Student: The target is thioredoxin-dependent peroxiredoxin from Tropheryma whipplei: MGGIVSNQVLPKGSFAPDFELVDQNGATVVLSEVAAKKDVVLFFFPLAFSGICTDELIQVRDSLDSFKSFEVFALSVDSKFTLRAYSESQGFSFALLSDFWPHGGVAKQFGAFLEDVGVASRSTFIVGKDLKIKASFFSGIHEPRDFSEIRAALAS

The starting nanobody, numbered sequentially, is: QVQLVESGGGLVQAGGSLRLSCAASGFTISNYIAAWYRQAPGKEREWVAAIFRRNGLTRYADSVKGRFTISRDNAKNTVYLQMNSLKPEDTAVYYCNVQNNQGGYRFYDYWGQGTQVTVSA

Where do they meet?

Tutor: Binder I33, W47, A50, F52 and Q99 surround target F15. CDR2 also reaches target S32 and K129 to L131, while CDR3 lies along L10, P11, S14 and Q109. All structures and outcomes here are computed predictions rather than measurements.

Student: What does A50V+R106Q+Y108G do to the strength of the complex?

Tutor: It is predicted to weaken it. V50 still meets target F15, but Q106 trades packing on target I4 for a graze of Q8. Position 108 has no stable partner either way. Binder W47 loses target D130, and L57 and R59 lose S32, so the bulkier valine may nudge that edge away.

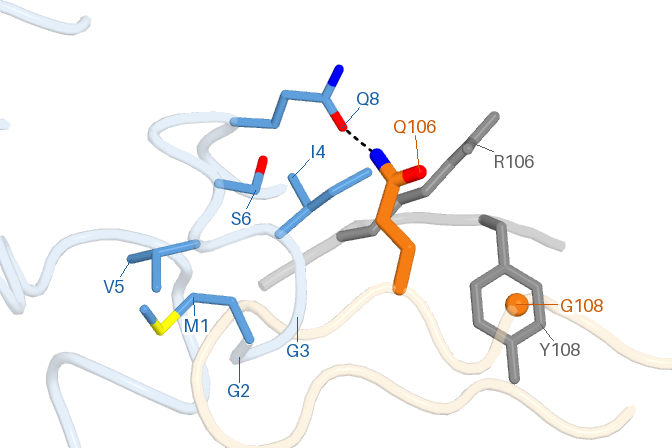
R106Q and Y108G near target M1 to S6 and Q8, with old side chains gray, new ones orange and the target blue. Each close-up shows one of several predicted models, with close polar atoms joined by dashes; only those that persist from model to model count as bonds in the text.

Student: Would R53T+L57F hurt how this binder sticks?

Tutor: Yes, it's predicted to hurt badly, leaving no reliable placement. R53 has no lasting contact to lose, while L57 rests on target S32, where a rigid ring may not fit.

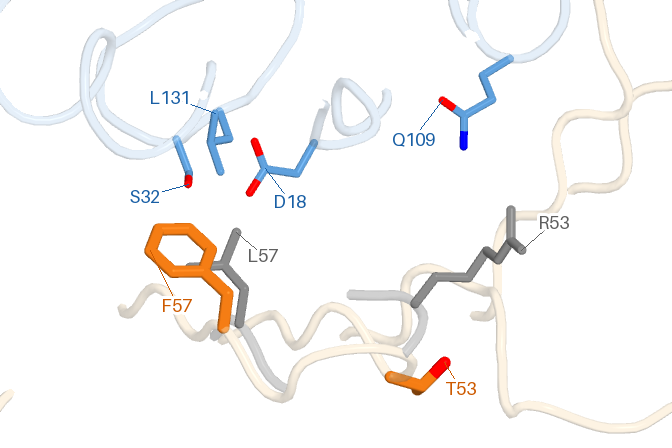
L57F and R53T near target D18, S32, Q109 and L131.

Student: True or false: F52I+L57K+G104W binds less tightly than the current lead.

Tutor: True, far less in the prediction, and its position is uncertain. The mutations replace the ring against target F15 and L131, put a charge by target S32, and enlarge a glycine hydrogen-bonded to target K108's backbone. Any could be responsible.

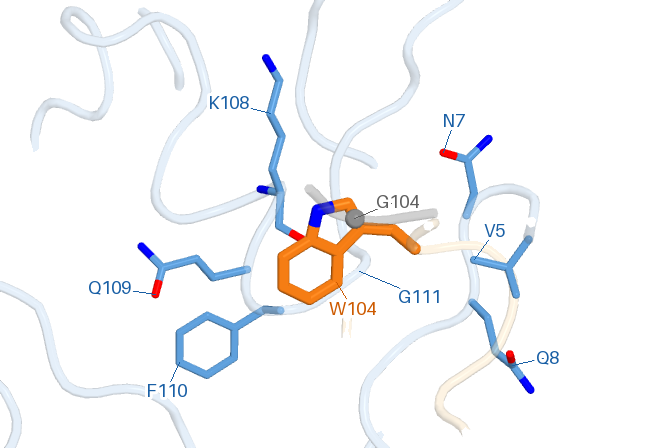
G104W overlaid on the earlier pose, near target Q8 and K108 to G111.

Student: Is F52I+Y110T likely to strengthen binding?

Tutor: No, it probably weakens it greatly, with no dependable docking. Y110 only brushes target M1 and G2, so I suspect the branched isoleucine fits F15 and L131 poorly, though it isn't isolated.

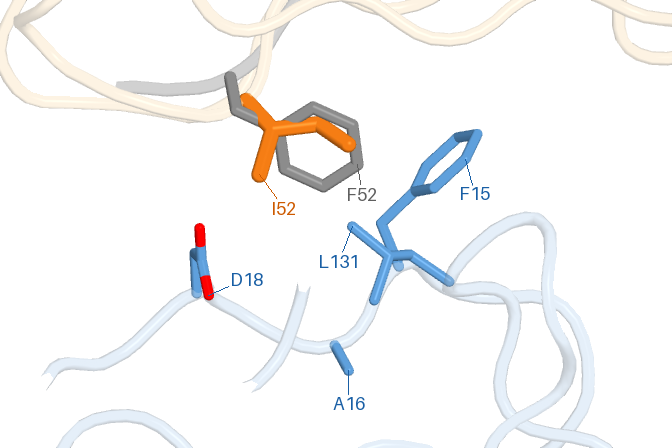
F52I near target F15, A16, D18 and L131.

Student: What does A50G+Y108F+Y110R do to the complex?

Tutor: It is predicted to weaken it sharply, and no clear arrangement emerges. The two tyrosines make little contact, whereas glycine removes a methyl from against target F15, possibly leaving a gap.

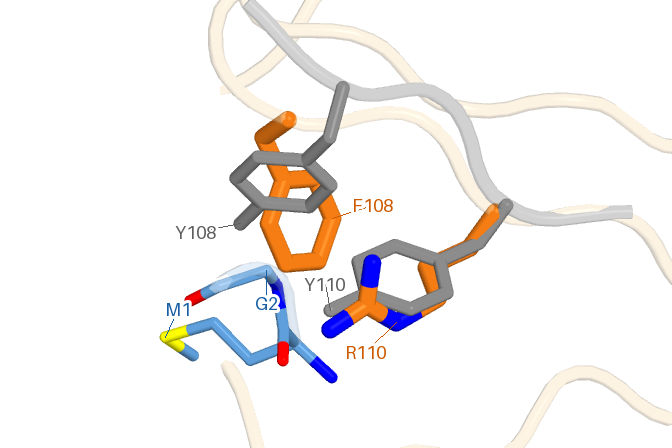
Y110R and Y108F overlaid on the earlier pose, near target M1 and G2.

Student: Would Q99R+N101S hurt?

Tutor: Yes, severely: the prediction can't settle on a binding mode. Q99 hydrogen-bonds to target F15's backbone and N101 to Q109's. Arginine may be too long to preserve one bond, and serine too short for the other.

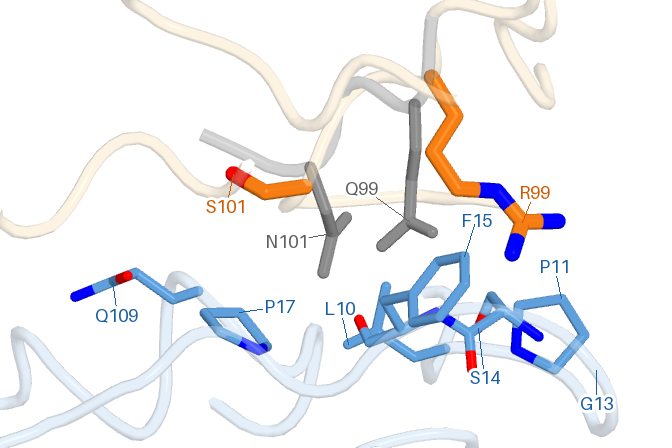
Q99R and N101S overlaid on the earlier pose, near target L10, S14, F15 and Q109.

Student: True or false: Y105E+R106I+Y110W binds less tightly.

Tutor: False; predicted binding is roughly equal. Y105's hydrogen bond to target E115 and R106's packing on I4 give way to light contact with Q8, and W110 finds no steady partner. These contacts seem dispensable, but the starting design remains the current lead.

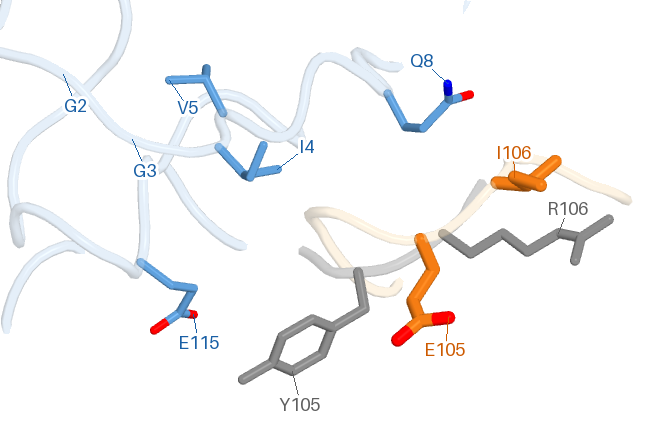
Y105E and R106I near target I4, Q8 and E115.

Student: Is I33S+N101F likely to strengthen binding?

Tutor: No, it probably weakens it greatly, and the docking becomes doubtful. Serine removes hydrophobic bulk from against target F15, while phenylalanine can't make N101's side-chain hydrogen bonds and may crowd target L10 and Q109.

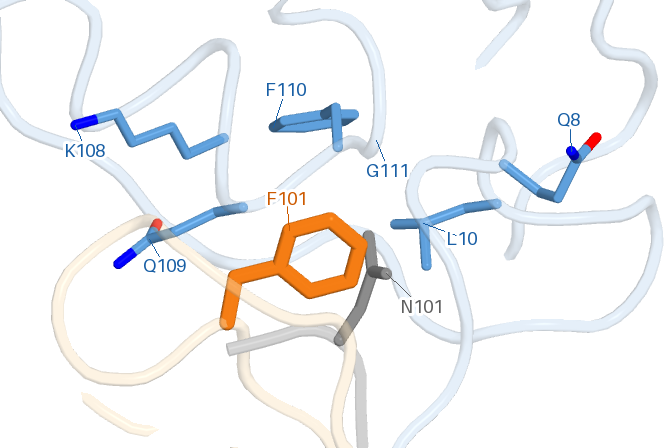
N101F near target L10, K108 and Q109.

Student: What does L57V do?

Tutor: It is predicted to strengthen the complex, and becomes the current lead. Valine still packs on target S32, and binder N101 gains contact with P17. Perhaps the shorter side chain lets the binder settle better.

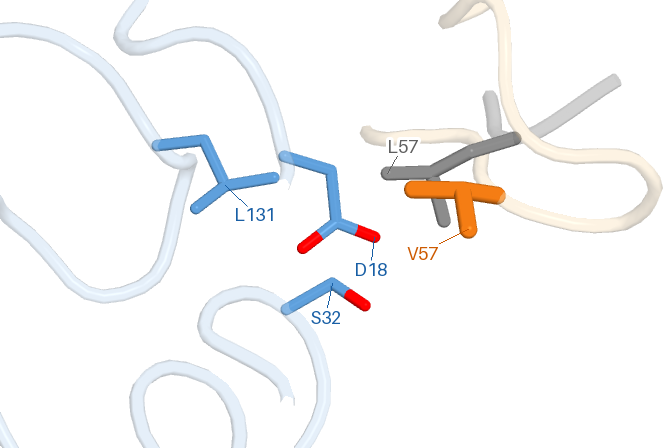
L57V near target D18, S32 and L131.

Student: Would I33L hurt?

Tutor: Yes, it's predicted to hurt badly, with no trustworthy placement. Leucine is the same size but branches farther from the backbone, suggesting that packing on target F15 depends on shape as well as hydrophobicity.

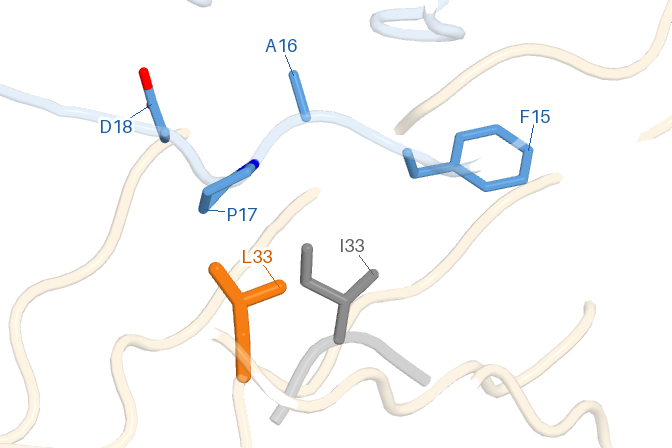
I33L near target F15 to D18.

Student: True or false: G104S binds less tightly.

Tutor: False; predicted binding is about equal. Where glycine skims target K108 and G111, serine hydrogen-bonds to E115, and binder N101 gains packing on L10. The new bond may merely replace one to water. G104 stays.

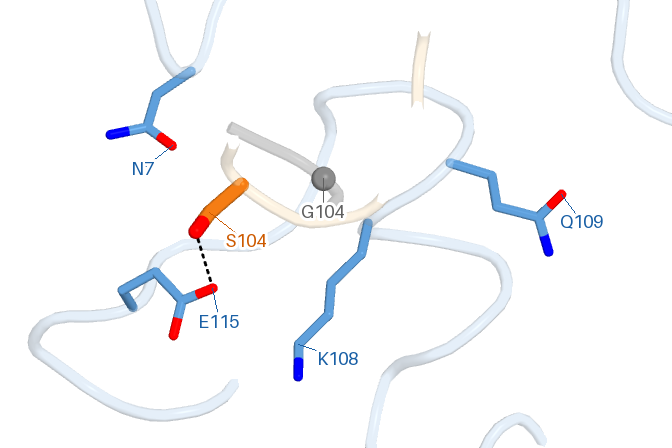
G104S near target N7, K108, Q109 and E115.

Student: Is F52Y likely to strengthen binding?

Tutor: No, it probably weakens it drastically, leaving the binder's position unresolved. Only a hydroxyl is added, so the ring against target F15 and L131 may have no room at its tip.

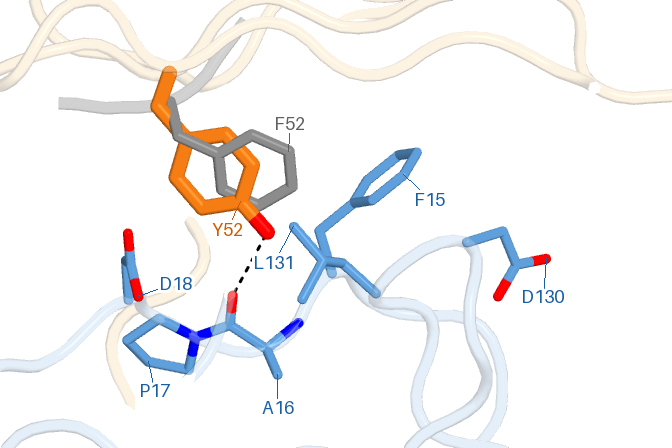
F52Y near target F15, D18, D130 and L131.

Student: What does D109E do?

Tutor: It is predicted to strengthen the complex, and is carried forward. Neither side chain holds a steady contact with the target, so the contacts don't explain the gain.

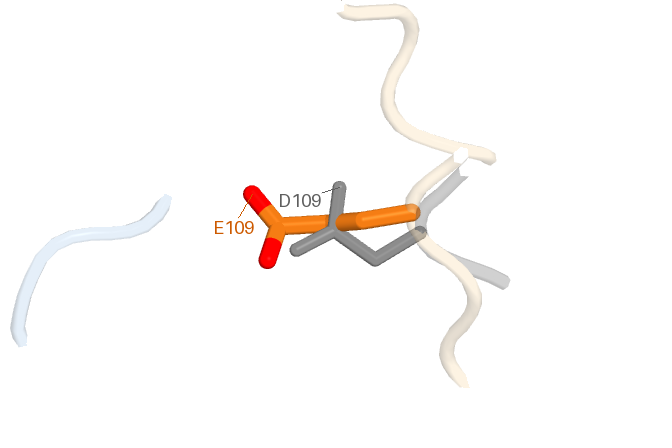
D109E, with no target residue close enough to draw.

Student: Would F52Q+N101V+F107Y hurt?

Tutor: No, it should help, actually, and it becomes the current lead. Q52 leaves target F15, hydrogen-bonds to the backbone of A16 and D18, and packs on P17, D18 and L131. V101 packs on target L10 and Q109, improving on asparagine's by now faint contacts. Y107 keeps target L10, P11 and S14 and adds Q8.

Elsewhere, binder I33 gains target P17, A35 gains F15, and R53 hydrogen-bonds to Q109. Binder R54 loses salt bridges to target D18 and E20, and G104 its backbone bond to K108. Glutamine's flexible amide plausibly suits exposed backbone, but no mutation earns the credit alone.

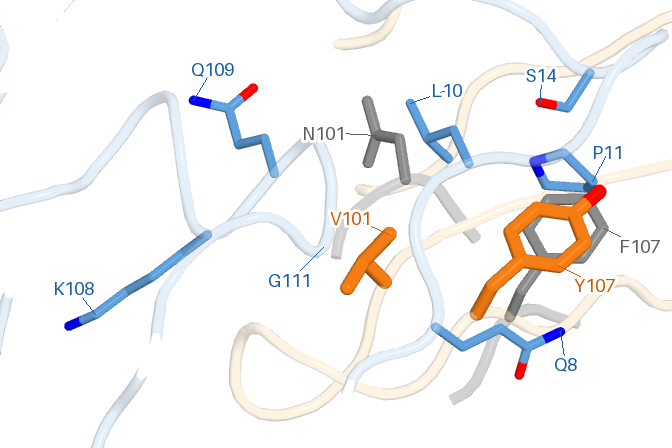
F107Y and N101V near target Q8, L10, P11, S14 and Q109.

Student: True or false: I33V binds less tightly.

Tutor: True, in the prediction. Valine keeps target F15 but loses P17, although binder Y108 picks up I4. Isoleucine's extra carbon apparently helps span both rings, so I33 stays.

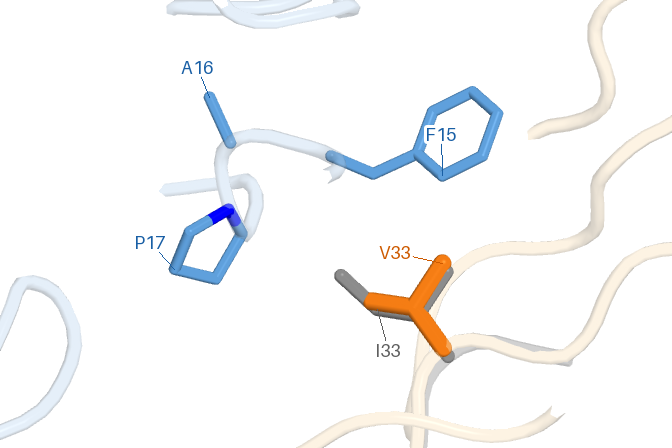
I33V near target F15, A16 and P17.

Student: Is R53I+Y108E likely to strengthen binding?

Tutor: Yes, likely, and both are kept. Yet I53 gives up arginine's hydrogen bond and packing with target Q109, binder Q52 loses L131, and position 108 has no stable partner before or after. The contacts leave this gain unexplained.

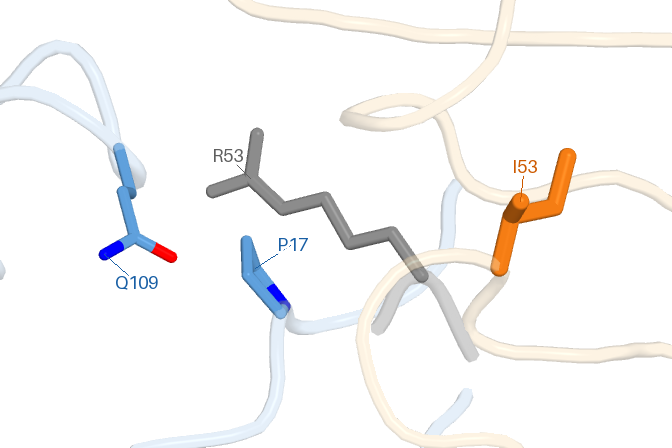
R53I near target P17 and Q109.

Student: What does Q99H+G104L+Y110I do?

Tutor: It is predicted to weaken the complex greatly, with no convincing arrangement. Histidine may miss Q99's bond to target F15's backbone, leucine adds bulk near target K108 and G111 to F113, and isoleucine replaces a ring resting on target G2 and G3. Their effects can't be separated.

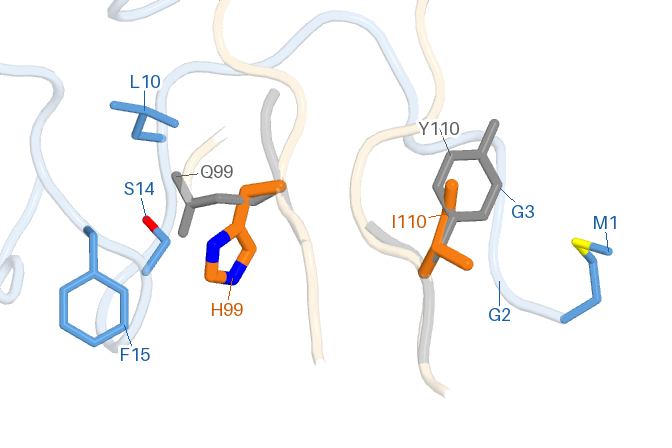
Q99H and Y110I overlaid on the earlier pose, near target G2, G3, S14 and F15.

Student: Which design is best overall?

Tutor: The one carrying F52Q+R53I+L57V+N101V+F107Y+Y108E+D109E, predicted to bind far better than the start, with a confidently modelled interface: QVQLVESGGGLVQAGGSLRLSCAASGFTISNYIAAWYRQAPGKEREWVAAIQIRNGVTRYADSVKGRFTISRDNAKNTVYLQMNSLKPEDTAVYYCNVQNVQGGYRYEEYWGQGTQVTVSA

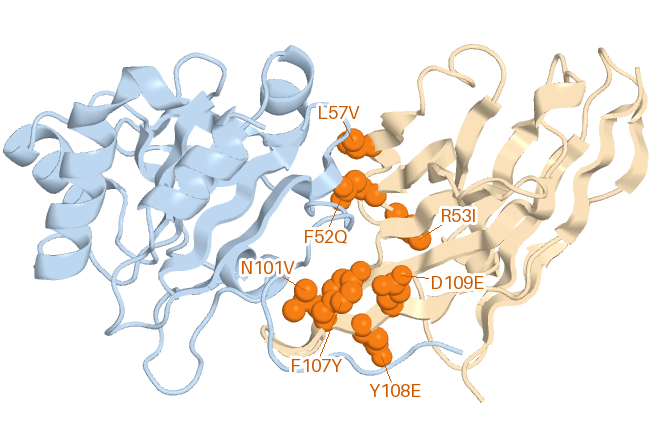
The final complex, with the target pale blue, the binder pale orange and changed side chains as orange spheres.

Student: So what does this target want from a binder?

Tutor: The predictions favor a close hydrophobic fit around target F15, from binder I33, A35, W47 and A50, with isoleucine's particular shape at 33. They favor hydrogen bonds to target backbone: Q99 to F15, Q52 to A16 and D18, and R59 to S32 and K129. A compact valine at 57 suits target S32, while V101 and aromatic Y107 cover the patch around target L10, though the changes at 52, 101 and 107 are supported only as a group.

They disfavor leucine or valine at 33 and tyrosine at 52. Less certainly, because other mutations accompany them, they argue against isoleucine at 52, replacing A50 or Q99, and bulky residues at 57, 101 or 104.